# An antibody Fv against a DUF3509 domain-containing protein

The target, a DUF3509 domain-containing protein from Pseudomonadaceae: MQFEYDNENLMMALELYKNKRIAIQLTCETGEPYSVLTTNIVDAVLADDEVCISDWNHPADLLEVVLASGRFEDTLAKRRTGFVDAPVWRIKCPELLAEIARLRS

The starting Fv: VH: QVQLVQSGAEVKKPGSSVKVSCKASGGLDDHSTFHWVRQAPGQGLEWMGGILLLNDKTDYNQRFKGRVTITADESTSTAYMELSSLRSEDTAVYYCARSTFIPPAGNAFAYWGQGTLVTVSS VL: DIVMTQTPLSLSVTPGQPASISCRSSQSLQLSKGRYSLHWYLQKPGQSPQLLIYFASNRFSGVPDRFSGSGSGTDFTLKISRVEAEDVGVYYCMQALHQPYTFGQGTKLEIK

Folding the sequences together gives this model.
Amino acid sequence: MQFEYDNENLMMALELYKNKRIAIQLTCETGEPYSVLTTNIVDAVLADDEVCISDWNHPADLLEVVLASGRFEDTLAKRRTGFVDAPVWRIKCPELLAEIARLRS
Amino acid sequence: QVQLVQSGAEVKKPGSSVKVSCKASGGLDDHSTFHWVRQAPGQGLEWMGGILLLNDKTDYNQRFKGRVTITADESTSTAYMELSSLRSEDTAVYYCARSTFIPPAGNAFAYWGQGTLVTVSS
Amino acid sequence: DIVMTQTPLSLSVTPGQPASISCRSSQSLQLSKGRYSLHWYLQKPGQSPQLLIYFASNRFSGVPDRFSGSGSGTDFTLKISRVEAEDVGVYYCMQALHQPYTFGQGTKLEIK
Repeated sequence: MQFEYDNENLMMALELYKNKRIAIQLTCETGEPYSVLTTNIVDAVLADDEVCISDWNHPADLLEVVLASGRFEDTLAKRRTGFVDAPVWRIKCPELLAEIARLRS
Repeated sequence: QVQLVQSGAEVKKPGSSVKVSCKASGGLDDHSTFHWVRQAPGQGLEWMGGILLLNDKTDYNQRFKGRVTITADESTSTAYMELSSLRSEDTAVYYCARSTFIPPAGNAFAYWGQGTLVTVSS
Repeated sequence: DIVMTQTPLSLSVTPGQPASISCRSSQSLQLSKGRYSLHWYLQKPGQSPQLLIYFASNRFSGVPDRFSGSGSGTDFTLKISRVEAEDVGVYYCMQALHQPYTFGQGTKLEIK
């Protein structure tokens, strides 16, 4: 899954955290890591298609570009971790949901 | 402040193993990658491998394939490096380092432990 | 493996004078347009390495502005505009484009 930000083509790479929650890593075209979009709040209550976002680790305009792609919906919910609250996004992209199902099988 | 504190110096015999620890006293997040870098006396720096905490995925320098094992324990905020089948040429200072994936810094090693001297002699 | 070659290997500088260290890679370190996976570290005597410059030209937090990095492709340079006594140590470049990550041999900076 590609999107453009700041003159770069970034890729979404899906993995699972140890607790089987969704991990979304951003990578450069070369495969080198760029950032981790999600954060794993173990005690947070989430639906199977929801993720917590590490928005304190990302520029706001990066997050706006990702949301504008339509692949995610901001649920407007938040989950507490330490001293910050993480936004909860829902995954809407069928391709991402299919890959998640494969990772969880 | 993030601090990386490593276990103390060790003296080992050839053929044995050593396990070095690296504790992050300022806490960890799942986004951290811990790296292990060694420096033989009077020599340069050599990357040994790393572990991504979100899923414990490891990558190793092929030079050490089969002899190095990198693990992490999130409950204690500690990463470990074990080097087996030690030889005299493994005498070195072993550093842990942490990269952050905050744009644009990426995979630069921003934080380093104090180093652990491992001496291999008979 | 990507080979990183530093020159000079040793540098003796009068305080207040500039210094320049070259790093050359055996292949391009380009990640994307205008971004190179090349980082600079300083290891002061008896200390661990510390990050100075990331992605060829960005100063890490707390690094004095007398340090600057430049370059592209395979050729990179670290410059110190006016060397101070606290700048002594060994300077390393590192590529982190392809594993294994590799360092240059180091450049030892001394005060005359």

The site combines a strand surface, including target Y17, Y34, S35 and V36, with charged residues such as target E8, E15, K18 and E32. Binder residues are marked HC (heavy chain) or LC (light chain), and numbering is sequential along each chain. All structures and binding effects here are computed, not measured. Each variant is made from the best design so far, called the parent.

## The heavy-chain loops and CDR-L1

In CDR-H3, HC P103 rests on target Y34, S35 and H58, while in CDR-L1, LC S32 hydrogen-bonds to target E8. Does a variant with P to L at HC position 103 and S to N at LC position 32 lose affinity?

Yes, predicted affinity is lost, and the parent stays. No reliable pose emerges. Proline's rigidity or serine's short reach may matter, but their effects cannot be separated.

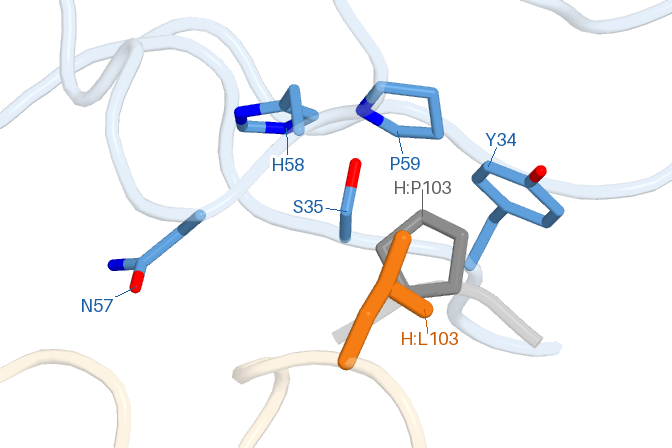
P to L at HC position 103, with the old side chain gray, the new one orange, and target Y34, S35 and H58 blue. In every panel, a dashed line is a polar contact in that particular model; some don't hold up in repeat predictions, and the text doesn't count them.

HC L53, in CDR-H2, only grazes target K18. Were the binder to carry L to E at position 53, how would it fare?

Likely on par with the parent, which is retained. Glutamate also just grazes the lysine and forms no salt bridge, so its charge apparently goes unused.

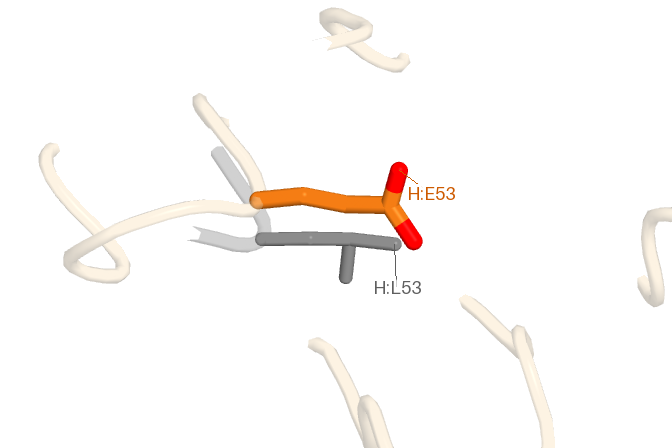
L to E at HC position 53, with no target residue near enough to draw.

LC L31 lies against target C28. How does L to A at position 31 stack up against the parent?

Ahead in predicted binding, so it becomes the parent. Alanine only brushes target C28, T30 and E32, but LC S37 gains a hydrogen bond to target E32, and LC F55 packs against that glutamate. Less bulk probably lets these neighbors settle closer.

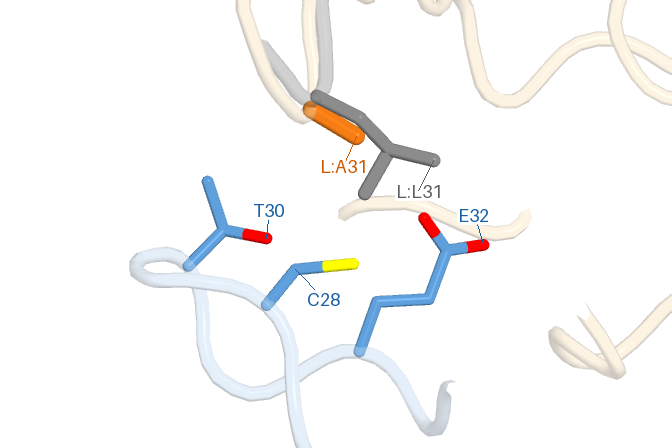
L to A at LC position 31, beside target C28, T30 and E32.

HC N107 contacts target P33. Is N to L at position 107 better, worse or the same for binding?

About the same, by prediction, so asparagine stays. Leucine packs against target E32 and P33, and its backbone hydrogen-bonds to that glutamate. LC A31 gains contact with target C28, but HC H31 loses contact with target Y17, perhaps offsetting the gains.

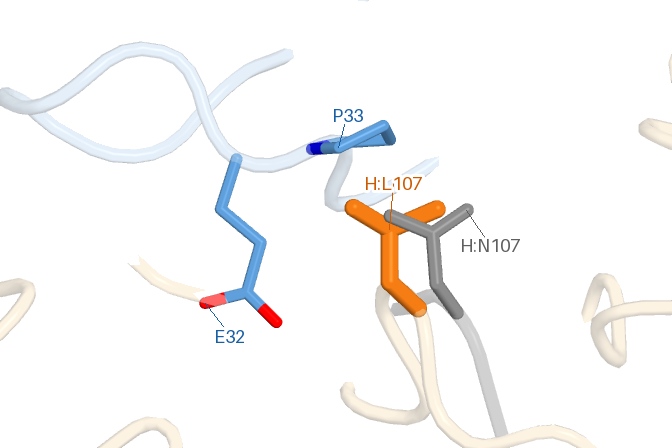
N to L at HC position 107, beside target E32 and P33.

In this parent, HC F101 sits on target V36, and HC G106 scarcely reaches target P33. Does combining F to L at position 101 with G to Q at position 106 lose affinity?

No, it gains predicted affinity, and both substitutions carry forward. Leucine contacts target P33 and V36, while glutamine lies against target Y34 and hydrogen-bonds to its backbone. Packing shifts elsewhere, and LC R35 loses its salt bridge to target E8. A better-fitting hydrophobic group, the added amide or both could explain the gain.

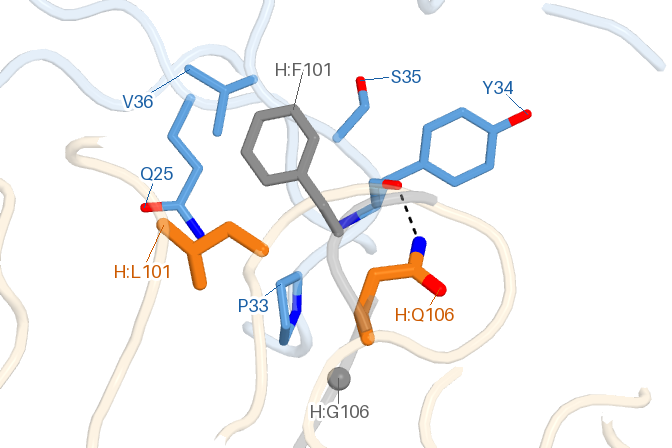
F to L at HC position 101 and G to Q at HC position 106 near target P33, Y34 and V36, with the old binder laid onto the new pose.

HC H31, in CDR-H1, hydrogen-bonds to target Y17 and touches target V36. How would the binder fare with H to W at position 31?

Likely far worse than the parent, which stays. The variant cannot be placed with confidence. Tryptophan is probably too large here and unable to reproduce histidine's hydrogen-bond geometry.

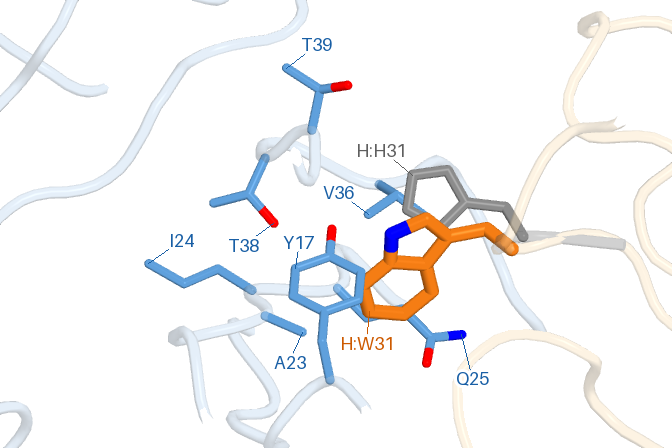
H to W at HC position 31, laid onto the parent's pose near target Y17, V36 and T38.

HC P103 now rests on target S35, and LC S37 skims target E32. How does P to D at HC position 103, with S to E at LC position 37, compare with the parent?

Behind it in predicted binding, so neither is kept. Aspartate finds no stable contact, glutamate only skims target E32, and CDR-H2 loses hydrogen bonds to target E15 and K18. Losing proline may loosen CDR-H3, or the two glutamates may repel each other.

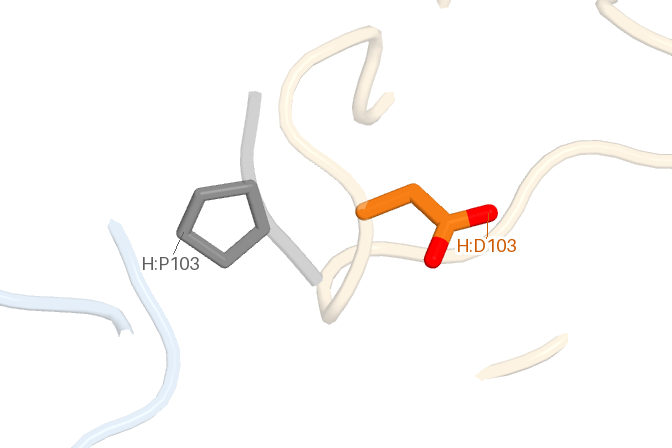
P to D at HC position 103, with the old binder laid onto the new pose and no target residue near enough to draw.

## Around target Y17 and the stretch from E32 to V36

HC L54 packs against target Y17 and A23 and shares a backbone-to-backbone hydrogen bond with target K18. Is L to M at position 54 better, worse or the same?

Better, by prediction, and it becomes the parent. Methionine keeps those contacts and also reaches target E15, while HC L101 gains packing with target Q25 and LC S32 with target E8. The longer, flexible side chain plausibly follows the strand surface more closely.

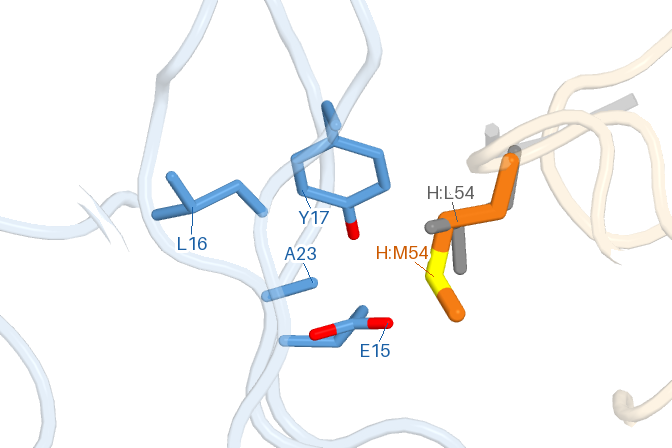
L to M at HC position 54, beside target E15, Y17 and A23.

HC I102 touches target V36. HC Q106 lies against target P33 and Y34, hydrogen-bonding to the latter's backbone. Does I to L at position 102, with Q to E at position 106, cost affinity?

Yes, the predicted loss is large, and the parent stands. No dependable pose is found. Glutamate lacks glutamine's side-chain hydrogen-bond donor and adds charge near target E32, while leucine branches differently from isoleucine. Either could be responsible.

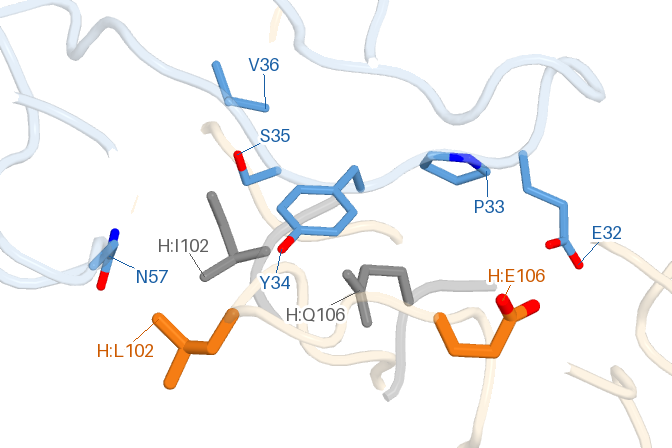
Q to E at HC position 106 and I to L at HC position 102, near target E32, P33, Y34 and V36.

HC N55 hydrogen-bonds to target E15, and LC R35 to the backbone of target P33. Were the binder to carry N to L at HC position 55 and R to Y at LC position 35, how would it fare?

Likely far worse, so both are dropped. The pose is uncertain. Leucine's side chain cannot hydrogen-bond, and tyrosine lacks arginine's charge and flexibility, so either polar anchor may be lost.

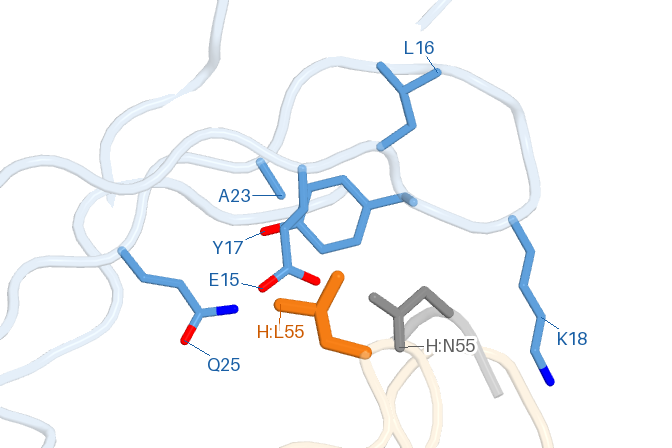
N to L at HC position 55, near target E15, Y17 and K18.

HC D30 contacts target Y17 and hydrogen-bonds to target N40, while LC S37 in this parent hydrogen-bonds to target E32. How does D to H at HC position 30, with S to H at LC position 37, stack up?

Far behind in predicted binding, leaving the parent unchanged. No convincing pose results. One or both rings may be too bulky to replace a short hydrogen-bonding group.

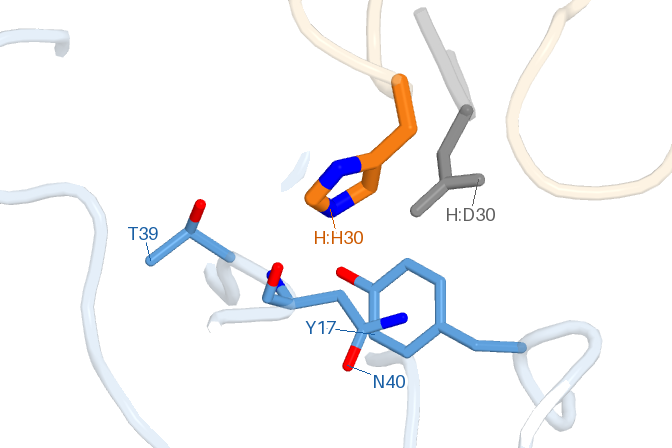
D to H at HC position 30, near target Y17, T39 and N40.

HC I102 sits against target V36, and LC A96, in CDR-L3, hardly meets target E32. Is I to T at HC position 102, with A to T at LC position 96, better, worse or the same?

Better in predicted binding, and both carry forward. Each threonine makes the same contact as its predecessor, so the contacts neither explain the gain nor show which substitution supplies it.

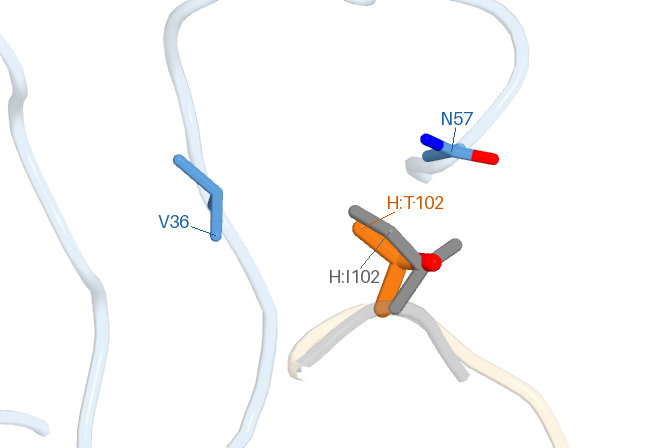
I to T at HC position 102, beside target V36 and N57.

## CDR-L1 and the contact with target V36

LC G34 has no consistent contact with the target. Does G to K at position 34 lose affinity?

No, predicted affinity rises, and this variant becomes the parent. Lysine forms a salt bridge with target D6 and hydrogen-bonds to its backbone. It also lies against target E8, which takes hydrogen bonds from the backbones of LC K33 and K34. A long, positive side chain appears to suit this acidic patch.

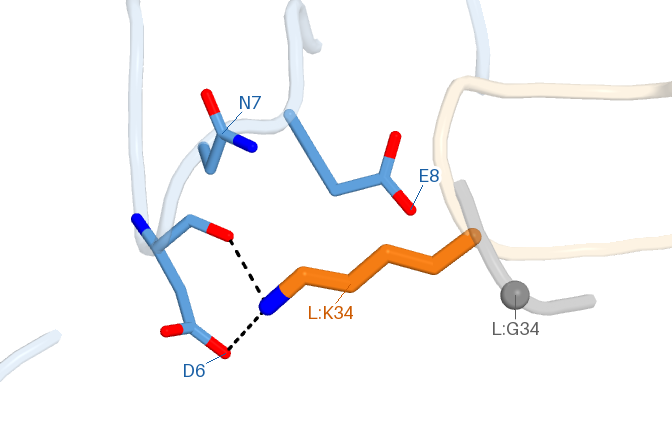
G to K at LC position 34, beside target D6, N7 and E8.

HC T102 leans on target V36. How would the binder fare with T to A at position 102?

Likely worse, so threonine stays. Alanine loses that contact and merely brushes target N57, while HC M54 loses its packing with target A23. A lone methyl group seems too small here.

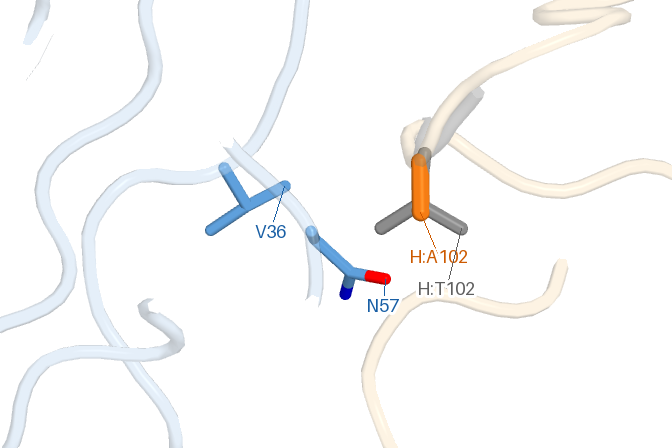
T to A at HC position 102, beside target V36 and N57.

LC A31 now touches target E32, and its backbone hydrogen-bonds to target T30. How does A to H at position 31 stack up against the parent?

Behind it, by prediction, so alanine stays. Histidine keeps both contacts and adds target C28, and new hydrogen bonds appear elsewhere. However, LC K34 loses its hold on target E8, and LC R35 its bond to target P33. As with leucine here, bulk seems to cost neighboring residues their contacts.

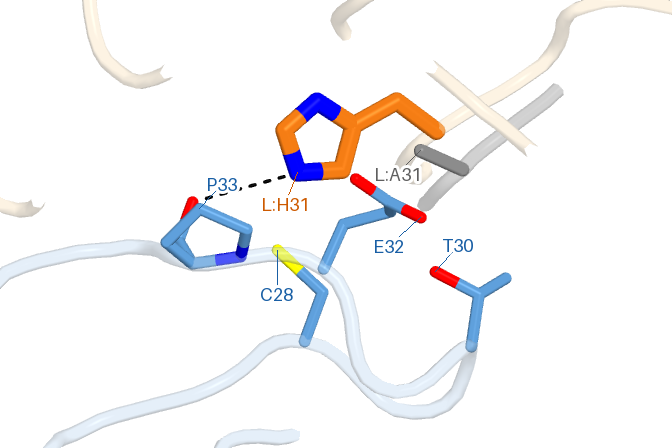
A to H at LC position 31, beside target C28, T30, E32 and P33.

## The whole interface

The best design overall is the one formed by adding G to K at LC position 34: VH: QVQLVQSGAEVKKPGSSVKVSCKASGGLDDHSTFHWVRQAPGQGLEWMGGILLMNDKTDYNQRFKGRVTITADESTSTAYMELSSLRSEDTAVYYCARSTLTPPAQNAFAYWGQGTLVTVSS VL: DIVMTQTPLSLSVTPGQPASISCRSSQSLQASKKRYSLHWYLQKPGQSPQLLIYFASNRFSGVPDRFSGSGSGTDFTLKISRVEAEDVGVYYCMQTLHQPYTFGQGTKLEIK

It differs from the start by HC M54, L101, T102 and Q106 and LC A31, K34 and T96. It is predicted to bind far better, with a confidently modelled interface.

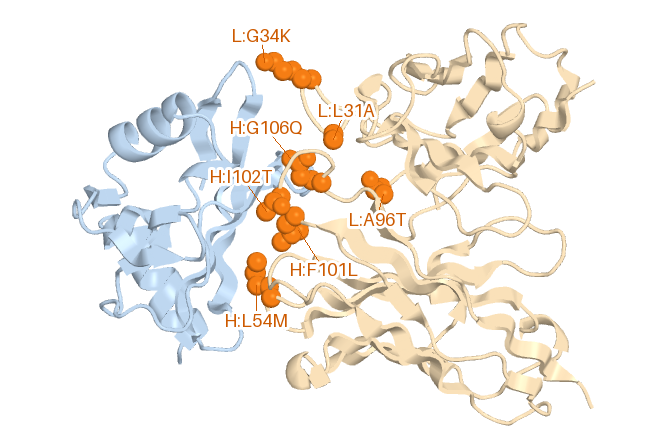
The final complex, with the target pale blue, the binder pale orange and side chains that differ from the start as orange spheres.

On the strand surface, the predictions favor moderately sized packing groups: flexible HC M54 over target E15, Y17 and A23, and HC L101 and T102 against target V36. Polar anchors surround them, with HC D30, H31, N55 and Q106 hydrogen-bonding to target N40, Y17, E15 and the Y34 backbone, respectively. Acidic HC D56 and E74 pair with target K18.

In CDR-L1, they favor a small residue at LC position 31 and a positive one at LC position 34, facing target D6 and E8. LC S32, R35 and S37 supply further hydrogen bonds.

The predictions argue against tryptophan at HC position 31, bulk at LC position 31 and trimming HC position 102 to alanine. They also favor keeping HC P103 and the polar residues at HC positions 30, 55 and 106 and LC positions 32, 35 and 37, though that evidence comes only from paired substitutions.